# A minibinder against a glycine cleavage system transcriptional repressor

The starting design is an 84-residue minibinder that lays helices 3 and 4 against a surface made mostly of strands. Its target is a glycine cleavage system transcriptional repressor from an unclassified Thalassotalea, or possibly one domain of it. All structures and binding outcomes here are computed rather than measured.

Target sequence: MTVQFIATILGEERSGVMRSLAQQTNQLGGIWLDSRVSQLGGRFVGLIKIEIGEDKADELKAFFEHHDGLISHFNDCNDLQQSFALWSLTYEARDKSGLIDQITQVLAEFAIDIDDMESHRYAVVELGQSVLSAYFSLRTPIDFSPEPLQEKLQHIDQQALIEITQMQ

Starting binder: SKRERARELVEKVAEEGLQKRGGNVQDHVDEIEEYVDSDDNILSERAKRFIRRLAKKAKKAAGDLEKAIRYLEFMVVIILNALD

Here is the predicted structure of the unmutated complex.
């Protein structure tokens, strides 16, 4: 009998940590069903969905928890039946105070969940100029139409470069 | 030097492309694209991807000079950021 759970991991970027965790999971007969890991500024964070024998789950969790330089947390899987479409949004504009807040507020008004997000600012301090590039992977209603979203986002900044594309 | 090339490119584009009625905006977009594709650039991979997206949009906006200039301006800011 197997169990599934989500491991949340935090650590400093170190060679071999993911390899060590994957190796121990395999040695205990477990499988990584899904994983997302990101690195930023010398730190990493990850979510790993693990399936393993019920009798080995506590041993694997202990390995994660006692792994040097790692902070781990575990949660049960709450996989709701997925009834949504995936879309990407790229928002590129001159930066201004509260821009990300305004974008995410509009997404919430359309009942859109953010599946993934990354953003980058390119600033030239001497000129007082900054440009924002923001990418979002969006979970939308199945019958979602992007034109109303684009219109609302464009209202934030008429000069913004907005691209909304269905992923799959 | 790589930094001198980047500075010369930005100064040329700003004077000729962004100062209205200067050179051909689309030619400057192409010149920045060539810079991005060169081994001499000082740009991160993310900055290069951003500039390539802007260049593609600028080419699609060939009939809309104001929009094309805006894309070119964004590209200049990104290169200036790398020089900072």
């Amino acid at each position: 009998m197997t169990v599934q759970f989500i491991a949340t991991i935090l650590g400093e970027e170190r060679s071999g940590v993911m390899r060590s965790l994957a190796q121990q999971t395999n040695q205990l007969g477990g499988i990584w069903l899904d994983s997302r890991v990101s690195q930023l500024g010398g730190r990493f964070v990850g979510l790993i969905k693990i399936e393993i024998g019920e009798d080995k789950a506590d041993e694997l969790k202990a390995f994660f928890e006692h792994h040097d330089g790692l902070i781990s947390h575990f949660n049960d899987c709450n996989d709701l039946q997925q009834s949504f479409a995936l879309w990407s949004l790229t928002y590129e504009a001159r930066d201004k105070s509260g821009l990300i807040d305004q974008i995410t507020q509009v997404l919430a008004e359309f009942a859109i969940d953010i599946d993934d997000m990354e953003s980058h600012r390119y600033a030239v301090v001497e000129l007082g100029q900054s440009v924002l590039s923001a990418y979002f992977s969006l979970r939308t209603p199945i019958d979602f139409s992007p034109e109303p979203l684009q219109e609302k986002l464009q209202h934030i900044d008429q000069q913004a470069l907005i691209e909304i594309t269905q992923m799959q | 030097s790589k930094r001198e090339r980047a500075r010369e490119l930005v100064e040329k584009v700003a004077e000729e492309g962004l100062q209205k009625r200067g050179g051909n905006v689309q030619d400057h977009v192409d010149e920045i694209e060539e810079y991005v594709d060169s081994d001499d650039n000082i740009l991160s991979e993310r900055a290069k991807r951003f500039i390539r997206r802007l260049a593609k949009k600028a080419k699609k906006a060939a009939g809309d000079l104001e929009k094309a200039i805006r894309y070119l301006e964004f590209m200049v800011v990104i290169i200036l950021n790398a020089l900072d």

On binder helix 3, F50 rests on target E92, Y122, V131 and S133, while R46 and R53 form salt bridges with target E118 and E92. Helix 4 sets F74 against target A93, R94, V131 and L161, and N81 hydrogen-bonds to the backbone of target A123. Each variant is built on, and compared with, the best design so far, called the incumbent. Substitutions always refer to the binder.

## Helix 4 and the C-terminus

V77L/D84Q alters a valine that touches target V131 and an aspartate near the like-charged target E126. When the pair is introduced, predicted binding improves, and the variant becomes the incumbent. L77 reaches target V124 as well as V131, and Q84 hydrogen-bonds to the backbone of target A123 and V125. Wider hydrophobic coverage and relief of charge repulsion may both contribute.

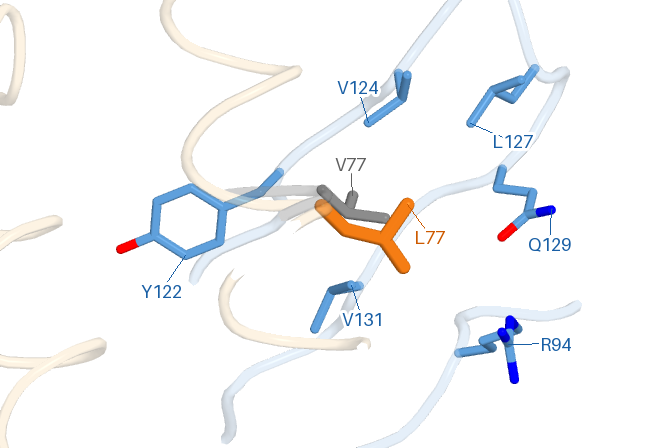
V77L near target Y122, V124 and V131, with the old side chain gray, the new one orange and target residues blue. Here and below, any dashes link polar atoms that lie close in one sampled model; the text counts only contacts that most of the models share.

F50K/K57L/L77M/Q84R changes both of those positions again, along with F50 and with K57, which pairs with target E92 and E163. These substitutions are predicted to leave the binder holding the target far less tightly. No reliable bound arrangement emerges. Placing a charge beside target Y122 and V131 could be costly, but the four changes cannot be separated.

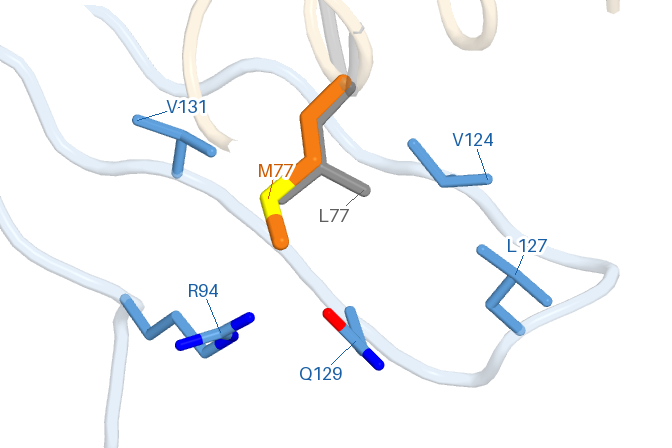
L77M near target V124, L127 and V131, overlaid on the earlier design's pose.

## The surface around target Y122 and L161

F50M/N81K replaces two residues that touch target Y122, the asparagine also bonding to the A123 backbone. The predicted interaction loses much of its strength against the incumbent. The binder's placement becomes uncertain, perhaps because two flexible side chains fit poorly around the tyrosine.

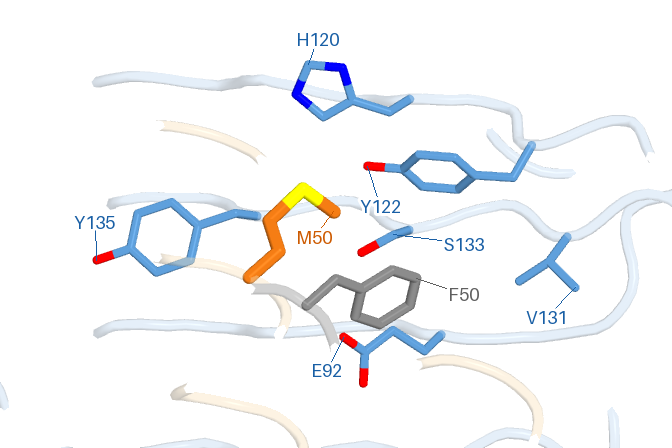
F50M near target E92, Y122, V131 and S133.

F50L/R53V/R70K/Y71L changes F50, the arginine bound to target E92 and S133, and residues resting on target Q159 and L161. With this set included, the binder is expected to underperform the incumbent. K70 and L71 keep their partners, but L50 no longer reaches target V131 and V53 makes no lasting contact. Losing the arginine's salt bridge and hydrogen bond is a plausible cost.

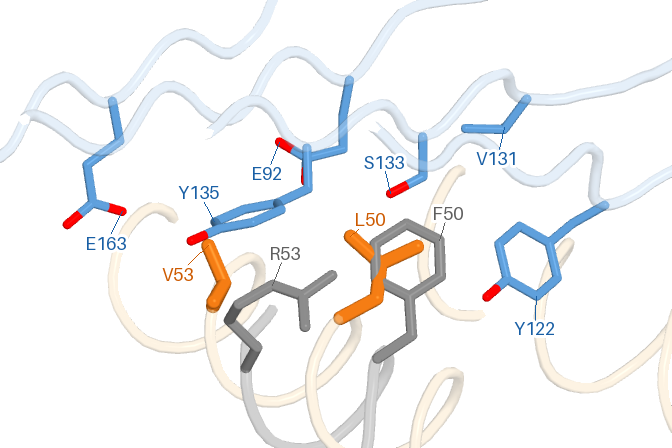
F50L and R53V near target E92, Y122, V131 and S133.

A47F/F74M enlarges an alanine that grazes target Y122 and replaces the ring lying on target E92, A93, V131 and L161. This variant is predicted to show weaker binding than the incumbent. F47 packs against the tyrosine, but M74 loses target L161, suggesting that a broad ring spans this patch better than a narrow chain.

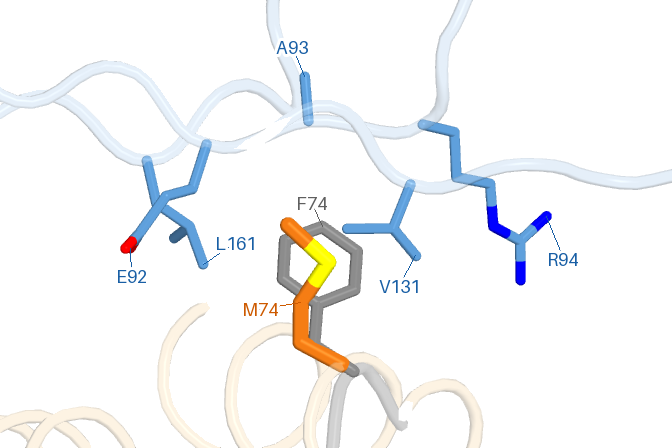
F74M near target E92, A93, V131 and L161.

K67Y replaces a lysine that leans on target L161. When it is introduced, predicted binding holds steady, and the incumbent is retained. Y67 has no persistent partner, so the lysine's contact appears to contribute little.

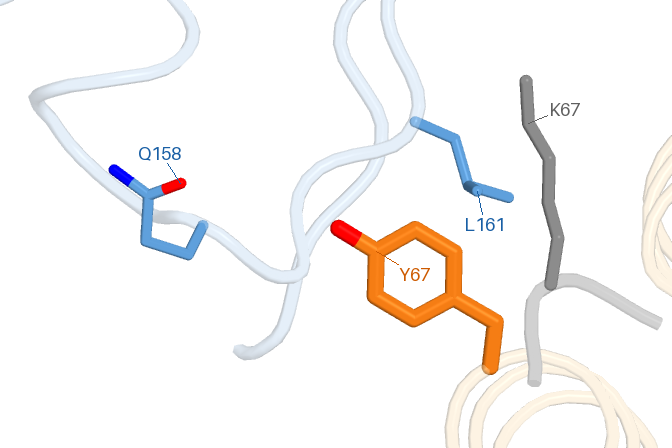
K67Y near target Q158 and L161.

## Central contacts and the strand edge

F50Y/Q84F adds a hydroxyl to the ring beside target Y122 and removes the glutamine bonded to the backbone of target A123 and V125. The pair is expected to leave the binder attached far less tightly. Y50 loses target E92 and V131, binder R53 releases target E92 and S133, and F84 merely rests on target E126. New contacts, including a salt bridge from binder R49 to target E118, apparently fail to compensate.

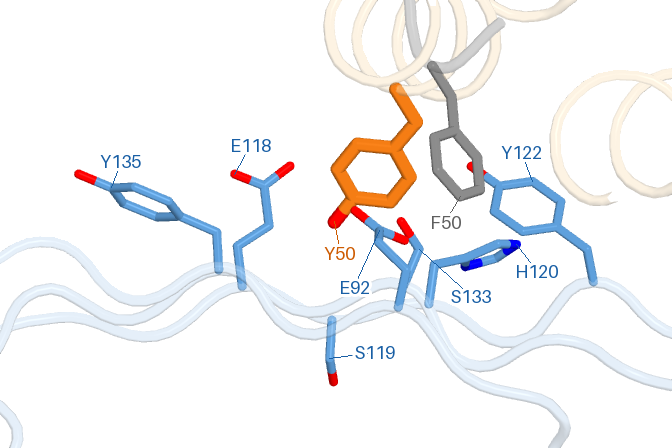
F50Y near target E92, H120, Y122 and S133.

R53F/R70E removes the arginines that contact target E92 and S133, and target Q159, respectively. The modelled interaction is much weaker than the incumbent's, with no dependable docking position. Losing two positive charges and adding a negative one may be unfavorable near target E92 and E163.

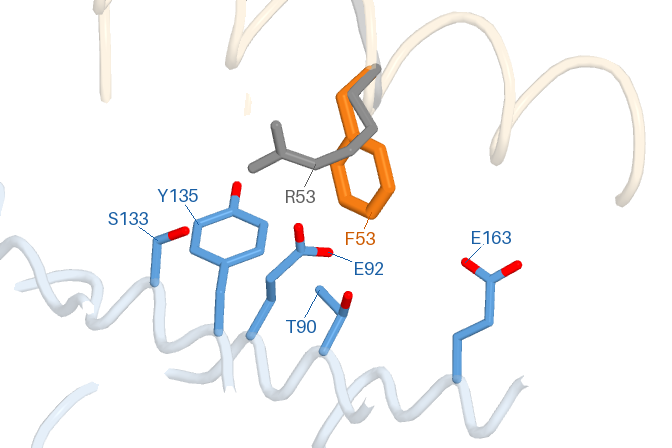
R53F near target E92, S133 and Y135, overlaid on the earlier design's pose.

R53M/N81D removes the same link to target E92 and S133 and changes the amide bonded to the A123 backbone. With both included, the binder is predicted to fall far behind the incumbent. Its position on the target is unresolved. Methionine cannot form a salt bridge, and aspartate's side chain cannot donate a hydrogen bond, so either could be responsible.

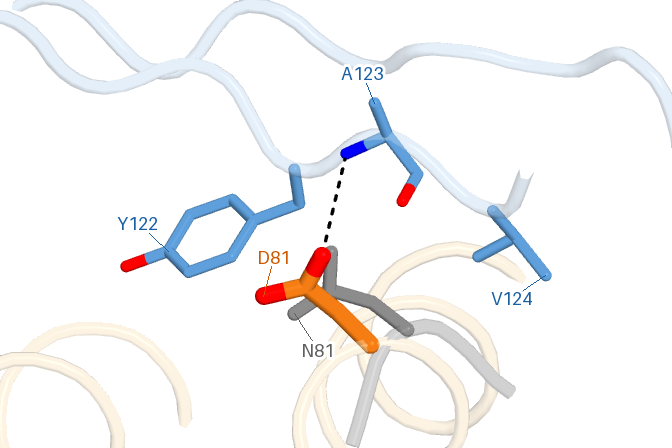
N81D near target Y122, A123 and V124.

F50K/L54E puts charges in place of F50 and of a leucine that only brushes target E92. The variant is expected to show far weaker binding than the incumbent. No convincing complex forms, possibly because E54 would face target E92 while K50 would be partly buried.

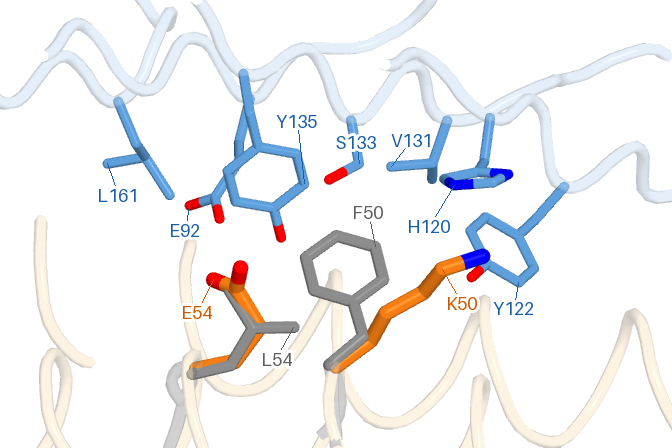
F50K and L54E near target E92, Y122 and V131, overlaid on the earlier design's pose.

F50N/R70Q/F74K/Q84E replaces both phenylalanines contacting target V131, the arginine on target Q159 and the backbone-bonded glutamine. When these are introduced, predicted binding declines sharply, and the binder finds no clear placement. The variant removes much hydrophobic surface and restores a negative charge near target E126, both likely penalties.

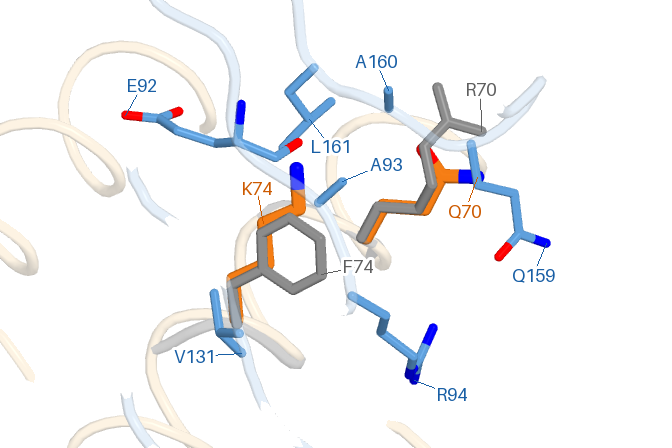
F74K and R70Q near target R94, V131, Q159 and L161, overlaid on the earlier design's pose.

K57S/N81H changes the lysine paired with target E92 and E163 and the asparagine at target Y122 and A123. The pair is predicted to leave the binder gripping the target more tightly, and it is carried forward. H81 preserves the backbone hydrogen bond and tyrosine contact, whereas S57 only skims target T90 and E163. Binder F50 shifts from target E92 and V131 toward E118 and A134, and binder R49 pairs with target E118 as R53 leaves E92. The histidine ring or this rearrangement may explain the gain, but neither substitution is tested alone.

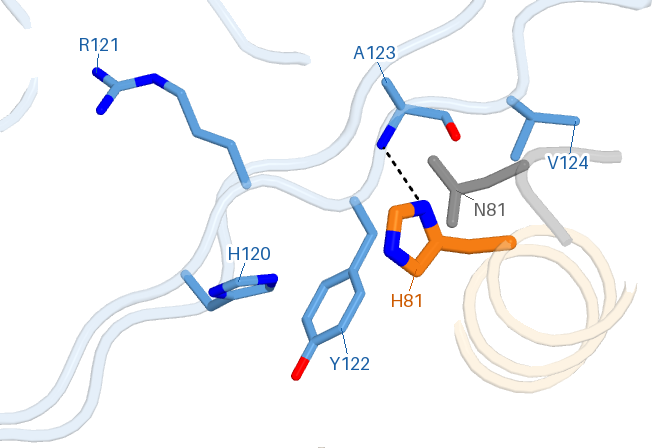
N81H near target Y122, A123 and V124.

## Helix 3 and the periphery

F50T shrinks a residue that now touches target E118, Y122, S133 and A134. The predicted interaction gains strength, making this the incumbent. T50 both packs against and hydrogen-bonds to target Y122, while binder R46 and R53 regain salt bridges with target E118 and E92. A small hydroxyl-bearing residue may let helix 3 settle more favorably. The gain belongs to this substitution, although it is seen only with S57 and H81 present.

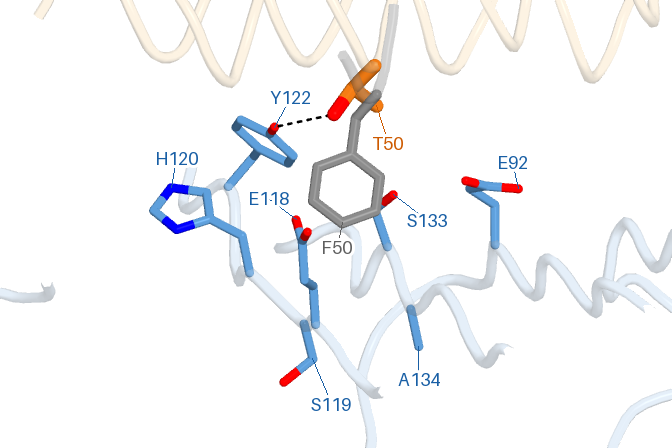
F50T near target E118, Y122, S133 and A134.

E4A/R46Q/A47Q/L54M changes a glutamate outside the interface, the arginine at target E118 and H120, the alanine grazing target Y122 and the leucine on target E92. With these included, the binder is expected to outbind the incumbent, and all four are kept. Q46 trades its salt bridge for hydrogen bonds to target H120 and Y122, and Q47 packs against that tyrosine. M54 stays on target E92, and A4 remains out of contact. Closer enclosure of Y122 is a reasonable explanation, though no substitution is isolated.

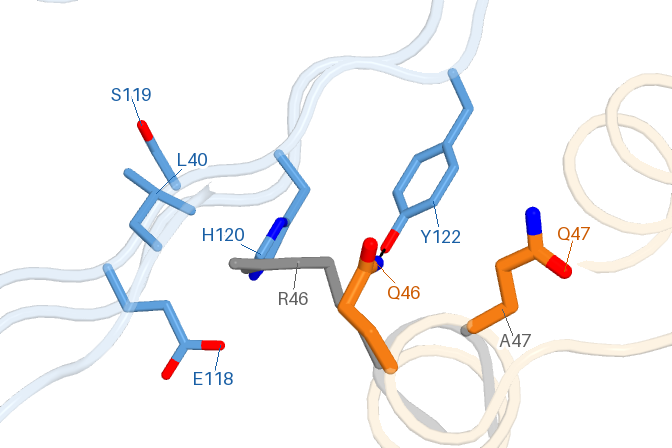
R46Q and A47Q near target E118, H120 and Y122.

H28Y/I51V changes two residues with no regular target contact. The variant is predicted to bind on par with the incumbent, which is retained. Neither new residue engages the target, consistent with the unchanged outcome.

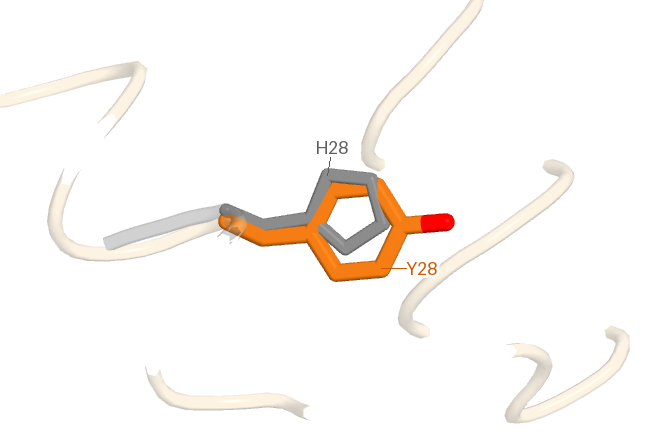
H28Y, with no target residue close enough to be drawn.

## What the target favors

The best design carries E4A/R46Q/A47Q/F50T/L54M/K57S/V77L/N81H/D84Q. It is predicted to bind far better than the starting design, through a confidently modelled interface.

Final binder: SKRARARELVEKVAEEGLQKRGGNVQDHVDEIEEYVDSDDNILSEQQKRTIRRMAKSAKKAAGDLEKAIRYLEFMVLIILHALQ

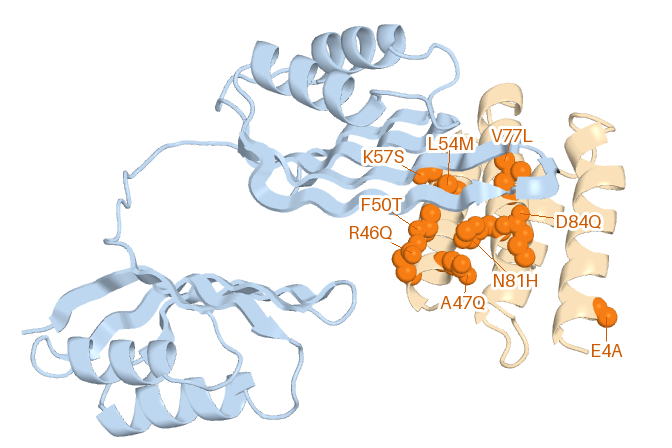
The final complex, with the target pale blue, the binder pale orange and side chains that differ from the start as orange spheres.

The predictions favor surrounding target Y122 with uncharged side chains: Q46 and T50 for hydrogen bonds, and Q47, I78 and H81 for packing. They also favor a hydrophobic face on helix 4, with an aromatic ring at 74 spanning target V131 and L161 and leucines at 77 and 80 against target V124. The exposed backbone of target A123 and V125 suits neutral hydrogen-bonding residues such as H81 and Q84.

Around this center, binder R49, R53 and K60 complement target E118, E92 and E163, and binder E73 pairs with target R94. Individual salt bridges can be traded, as at 46 and 57, but every variant that replaces R53 has weaker predicted binding. Positions 28, 51 and 67 appear tolerant.

The predictions argue against lysine at 50 or 74, charged residues at 81 or 84, and acidic residues at 54 or 70. These cautions all come from combined substitutions, so each is less certain than the computed benefit of threonine at 50.